Interviewer: What chemical problem does this site pose?

Designer: The target is Prp, a ribosomal-processing cysteine protease from Bacillota. The site is a mostly helical surface with a nonpolar middle, interrupted by polar side chains and bordered by charges, and a small helical binder has to suit all of these at once. The structures and binding effects here are all computed, and none is measured.

Interviewer: The target sequence is: MIRTVFWQDAKDPSRLVGFDVKGHADFGEAGHDLLCAAVSGIVTAALNTFQEATDFGDRVQIRCNEGDVSLRVEQSLETVQQTVCQTLLLGLQINMEQLEKKYPDHIGVEYRRSL

The starting binder, our first parent, is: NAEDKKEQFRQIIEKLKDKAENSDDDDEEARYYKLLAKVATAFLQMAEVYMAVMEEDGDDEDDAEYMLKQYIEHLLKAINN

Predicted starting complex, target first:
Amino acid sequence: MIRTVFWQDAKDPSRLVGFDVKGHADFGEAGHDLLCAAVSGIVTAALNTFQEATDFGDRVQIRCNEGDVSLRVEQSLETVQQTVCQTLLLGLQINMEQLEKKYPDHIGVEYRRSL
Amino acid sequence: NAEDKKEQFRQIIEKLKDKAENSDDDDEEARYYKLLAKVATAFLQMAEVYMAVMEEDGDDEDDAEYMLKQYIEHLLKAINN
């Protein structure tokens, strides 16, 4: 099962400040290769765009390990970068929620408040 | 339909690129439109991946169209911000 957590701002849950994706490397099962490839492609597109779209070096933390991906956006971003990051996170959220709706036994989406 | 929404999305990408080109490179507005064009391009890539999954699994074109509508809404909100 692939589990995605979207981290919400502590004071405003409509604002996303990061995400974690875990278990996508475990998709070697027969009949699910396309779903695994889709999740990997969607997450990769998001990560590449965070890196390309901004000089976020100090303000966006990305961690990629075997079987998980983690991204955090610092709250001190410029207004332009805040809007761009929020738009990207919302787009990723929509995609993962539609996949969860279609494949609820294989994809889980959760929300947690940042501390 | 989903193909019509993808074409609408491509038009948004081209409009963002035109706005970026019509501003000075040091202009904060030009930088903003360049970044939004990159976001929109990523959204189209995500949508195409999603649609490929839907093709293999039988039809949920309504779900794909919904997702594209949400992407367009978020982009227009950011453009008008």

Binder M46, on helix 2, rests against target I42 and A46, and its backbone hydrogen-bonds to target N95. How does M46Q affect the favourability of binding?

Designer: It goes down sharply in the prediction. Glutamine hydrogen-bonds to target N95 and the backbone of I42, but binder K38, A42 and V49 lose contacts. The new bonds probably fail to repay the cost of burying an amide.

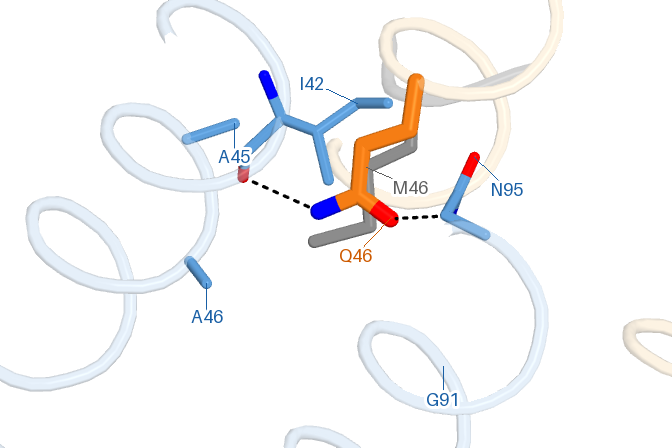
M46Q beside target I42, A45, A46 and N95, with the old side chain gray, the new one orange and target residues blue. Dashes in these pictures mark polar contacts in a single prediction; the discussion ignores those that don't recur across predictions.

Interviewer: Binder E56 leans on target L34. After E56Q, how well does the mutant bind?

Designer: Probably about as well as the parent, going by the prediction. Glutamine keeps the contact, which suggests the charge matters little. We keep E56.

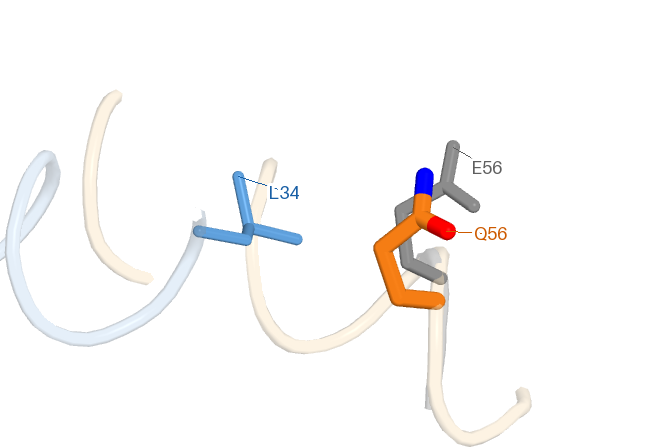
E56Q beside target L34.

Interviewer: Back to binder M46, against target I42 and A46. Is binding lower or higher after M46H?

Designer: Much lower, as modelled. Histidine hydrogen-bonds to the backbone of target I42 but loses touch with A46. A polar ring seems poorly suited to this greasy spot, so methionine stays.

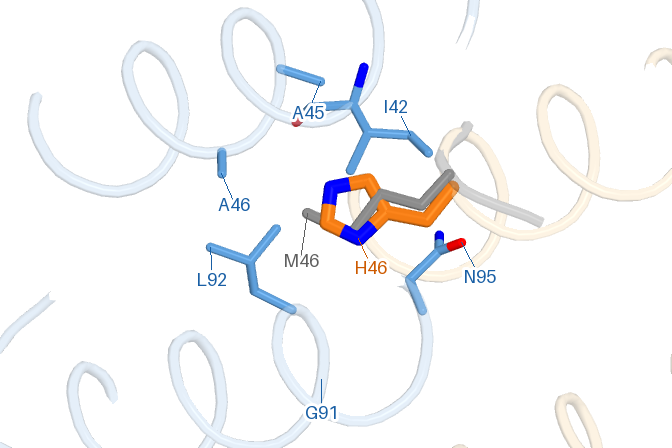
M46H among target I42, A45, A46 and N95.

Interviewer: Binder A42, also on helix 2, touches target T49. What does A42T do to the favourability of binding?

Designer: The computed favourability goes up, and this mutant becomes the parent. Threonine hydrogen-bonds to target T49 and packs against A45. The benefit plausibly comes from pairing a hydroxyl with a little extra nonpolar bulk.

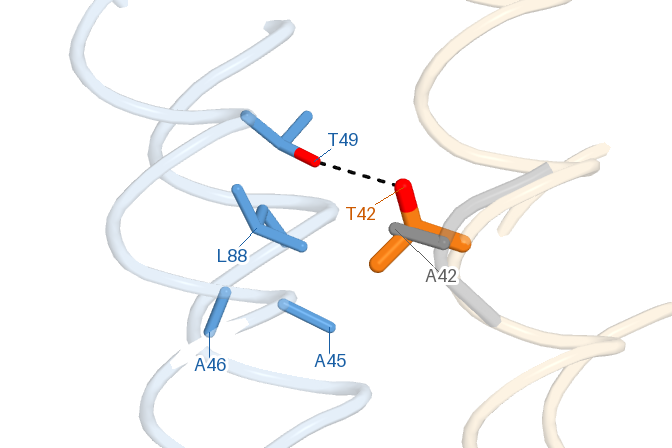
A42T near target A45, A46, T49 and L88.

Interviewer: Binder L35, earlier on that helix, lies against target A53 and V84. How well does L35R bind?

Designer: About as well as before, the prediction says. Arginine keeps both contacts, reaches target F56 and hydrogen-bonds to the backbone of A53. However, binder R31 loses its salt bridges to target D55 and E78, so gains and losses may cancel. Leucine stays.

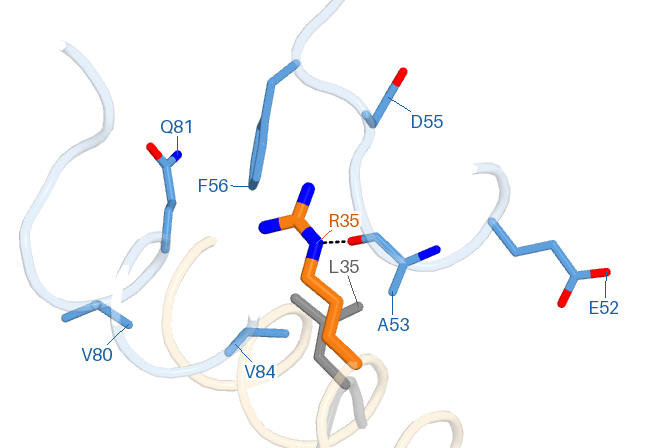
L35R with target A53, D55, F56 and V84.

Interviewer: Binder A78, on helix 3, only grazes target T83 and T87. Is binding lower or higher after A78I?

Designer: Predicted binding is far lower. Isoleucine does pack against both threonines, but binder Y32 loses target T83, and binder R31 loses target E78 and Q81. The larger side chain may wedge this end of the interface out of position. We keep alanine.

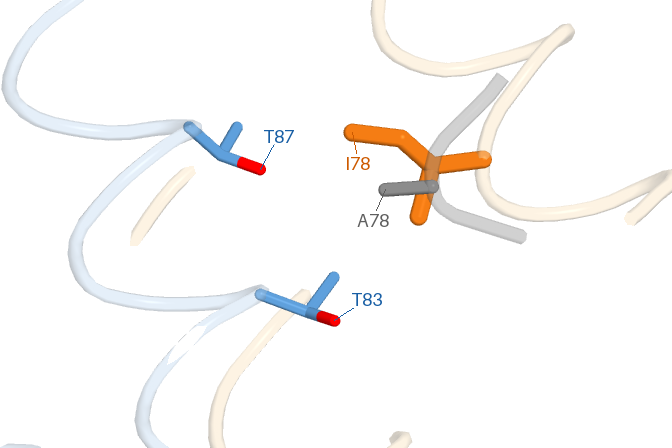
A78I opposite target T83 and T87.

Interviewer: Binder Q70, on the same helix, touches target I94. How does Q70R affect favourability?

Designer: It is essentially unaffected in the model. Arginine lies against the same isoleucine and finds no new partner, so either side chain's carbon stem probably serves. The parent stands.

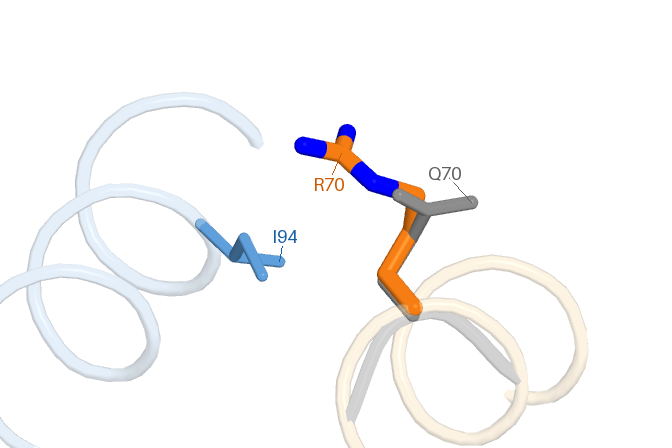
Q70R beside target I94.

Interviewer: Next door, binder Y71 covers target G91 and I94 and hydrogen-bonds to N95. How well does Y71F bind?

Designer: It is expected to bind about as well as the parent. Phenylalanine retains the packing without the hydrogen bond, which suggests that the ring does most of the work. Tyrosine stays.

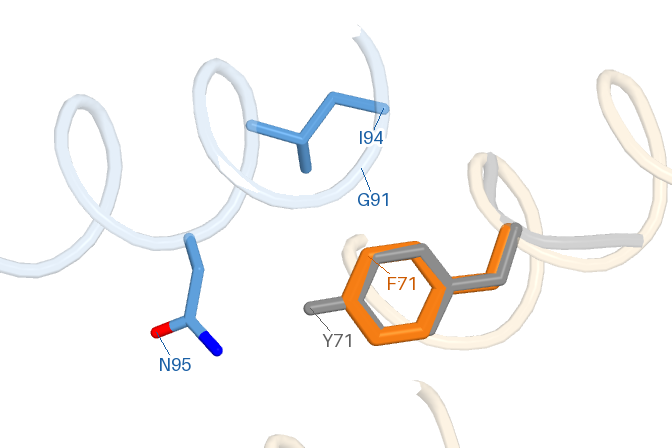
Y71F near target G91, I94 and N95.

Interviewer: Binder D59, in the loop between helices 2 and 3, has no lasting contact with the target. Is binding lower or higher after D59E?

Designer: Higher, by the prediction, so we carry it forward with A42T. Glutamate only brushes target K102. Its longer reach might bring the negative charge nearer that lysine, but so faint a contact doesn't really explain the gain.

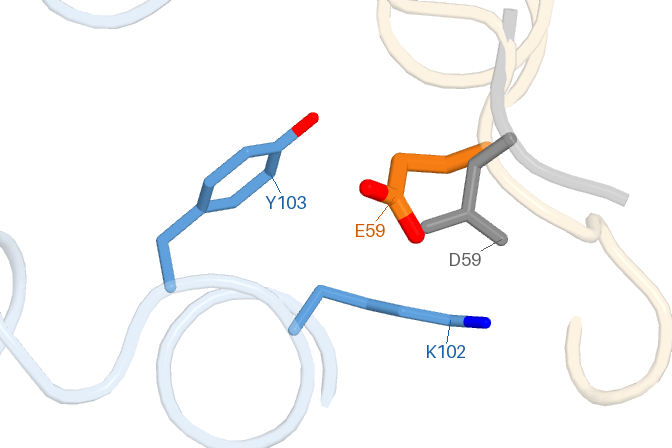
D59E near target K102 and Y103.

Interviewer: Binder T42 now packs against target A45 and hydrogen-bonds to T49. What happens to favourability with T42S?

Designer: The predicted favourability goes down. Serine still hydrogen-bonds to target T49, and also to the backbone of A45, but no longer packs against that alanine. A hydroxyl alone appears insufficient, and threonine's methyl group probably matters. We keep threonine.

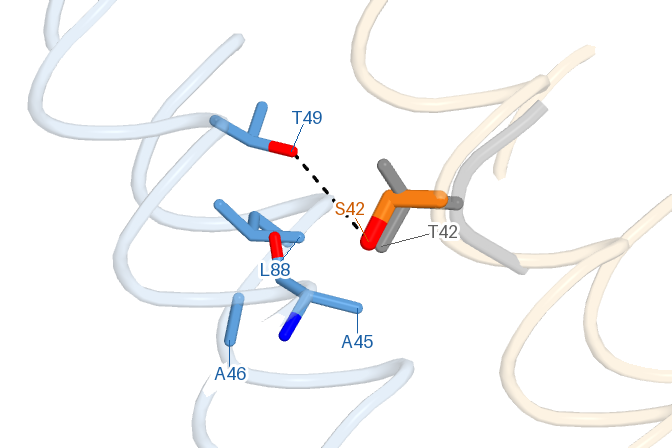
T42S near target A45, A46, T49 and L88.

Interviewer: Binder V39, on helix 2, sits against target L88. After V39M, how well does the mutant bind?

Designer: Far less well, according to the model, so valine stays. Methionine touches target V84 and T87 as well as L88. That list doesn't account for the loss, though a long, flexible chain may be crowded where compact valine fits.

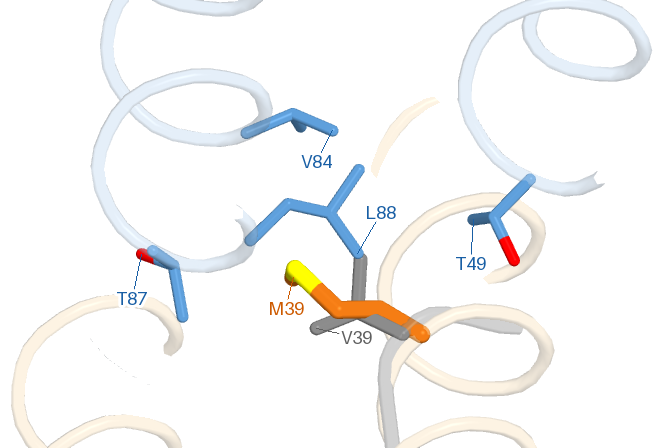
V39M among target T49, V84, T87 and L88.

Interviewer: Binder M46 still meets target I42 and A46. Is binding lower or higher after M46W?

Designer: Neither; it is predicted to be essentially the same. Tryptophan keeps those contacts, hydrogen-bonds to the backbone of target I42 and spreads onto L88, G91, L92 and N95. There seems to be room here, so the trouble with glutamine and histidine was more likely polarity than size. With no gain, methionine stays.

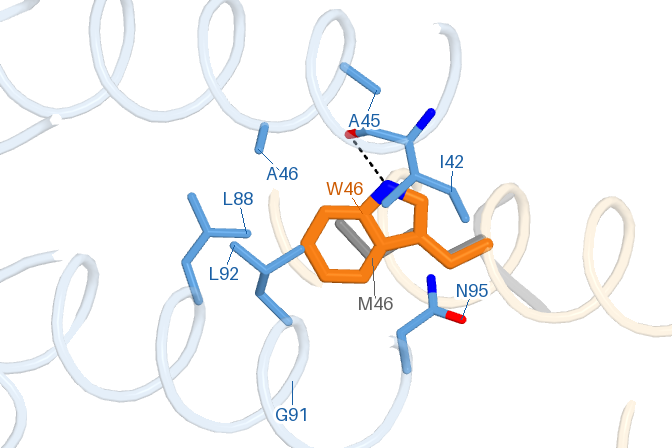
M46W among target I42, A46, L88, G91, L92 and N95.

Interviewer: Binder D63, on helix 3, lies against target K102 in this parent. How does D63N affect favourability?

Designer: It goes down in the calculation. Asparagine leaves that lysine and makes only a glancing contact with target Q98. Since the shape hardly changes, the likely cause is the loss of negative charge near target K101 and K102. We keep aspartate.

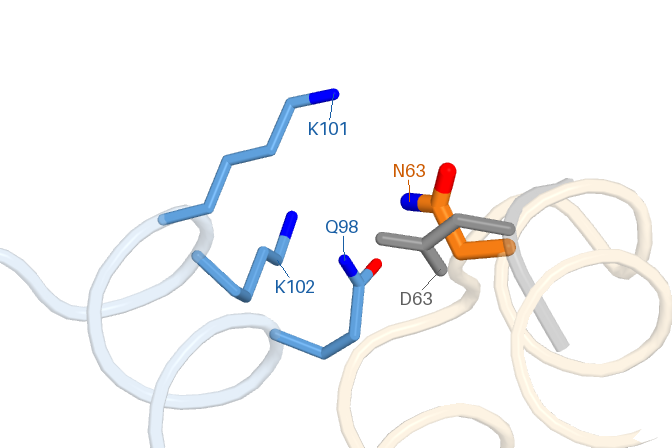
D63N near target Q98, K101 and K102.

Interviewer: Binder Y32, on helix 2, spans target V80, T83 and V84. How well does Y32L bind?

Designer: Better than before, as predicted, and it joins A42T and D59E in the parent. Of those target residues, leucine touches only V80. A smaller side chain may let the helix settle more comfortably, but the contacts alone don't explain the improvement.

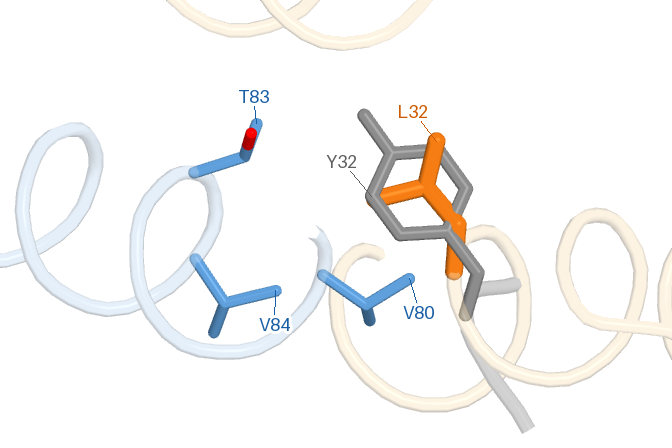
Y32L opposite target V80, T83 and V84.

Interviewer: In this parent, binder M46 keeps its packing on target I42 and A46. Is binding lower or higher with M46Q now?

Designer: Modelled binding is lower, though the drop is smaller than before. Glutamine hydrogen-bonds to the backbone of target I42 and loses A46. This again points to a preference for a largely nonpolar side chain, and methionine stays.

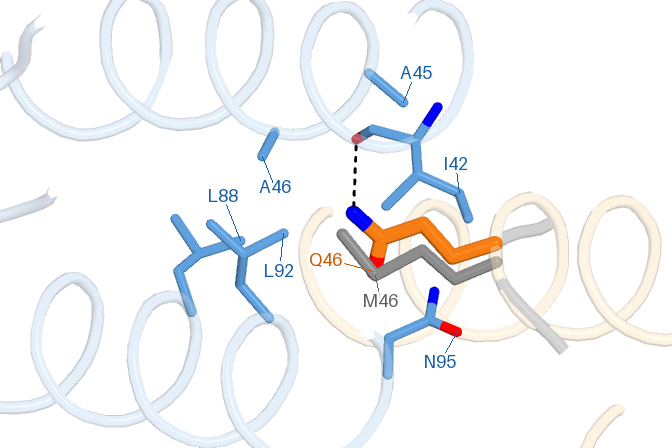
M46Q among target I42, A45, A46 and N95.

Interviewer: And binder L35 still rests on target A53 and V84. How does L35R affect favourability in this parent?

Designer: The predicted favourability falls steeply. Arginine now touches target T54 and V84, without its earlier hold on A53. Binder R31 loses its salt bridge to target D55, and binder K38 loses its bridge to target E52. The parent has acquired D59E and Y32L since the earlier comparison, so tolerance of arginine seems to depend on context. Nearby Y32L is a plausible reason, but nothing isolates it. Leucine stays.

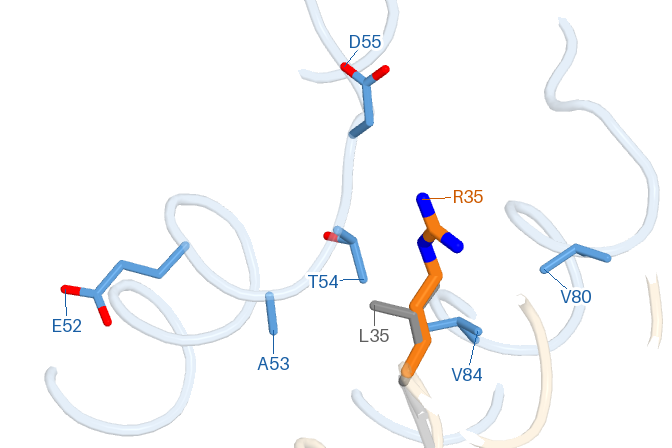
L35R with target E52, A53, T54, D55 and V84.

Interviewer: Which design comes out best overall?

Designer: The one carrying Y32L+A42T+D59E. It is predicted to bind far better than the start, and its interface is modelled with confidence.

Its sequence is: NAEDKKEQFRQIIEKLKDKAENSDDDDEEARLYKLLAKVATTFLQMAEVYMAVMEEDGEDEDDAEYMLKQYIEHLLKAINN

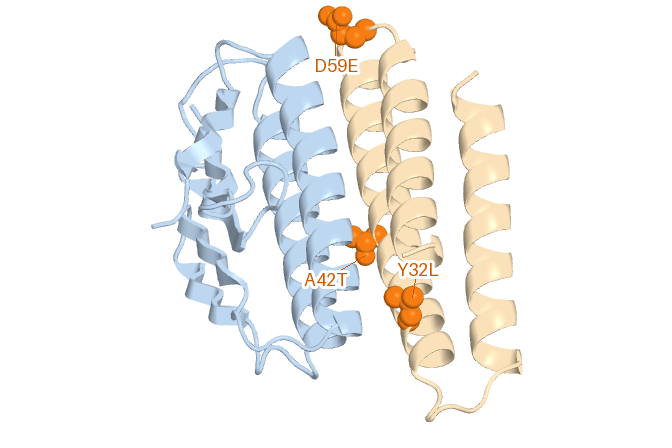
The whole final complex, with the target pale blue, the binder pale orange and the side chains that differ from the start as orange spheres.

Interviewer: So what does this target want from a binder?

Designer: The predictions favour a closely fitted, mainly nonpolar face on helix 2. On the binder, that means leucine at 32 against target V80, leucine at 35 against target A53 and V84, compact valine at 39 against target L88, and methionine or tryptophan at 46 against target I42 and A46. Threonine suits binder position 42, offering packing for target A45 and a hydrogen bond for T49. Binder F43, Y50, V53, M54 and M67 extend the packing, though no mutant tests them.

On binder helix 3, the predictions favour an aromatic ring at 71 over target G91 and I94, and a small residue at 78. Near target K101 and K102, they favour aspartate at binder position 63 and glutamate at 59. At the other end, binder R31 and K38 pair with the target's acidic residues, while binder positions 56 and 70 accept the polar swaps tried.

The predictions argue against glutamine or histidine at binder position 46, extra bulk at 39 or 78, serine at 42, a neutral amide at 63 and reliance on arginine at 35. Added contacts alone are a poor guide here, because predicted binding seems to depend more on whether a side chain fits and leaves its neighbours' interactions intact.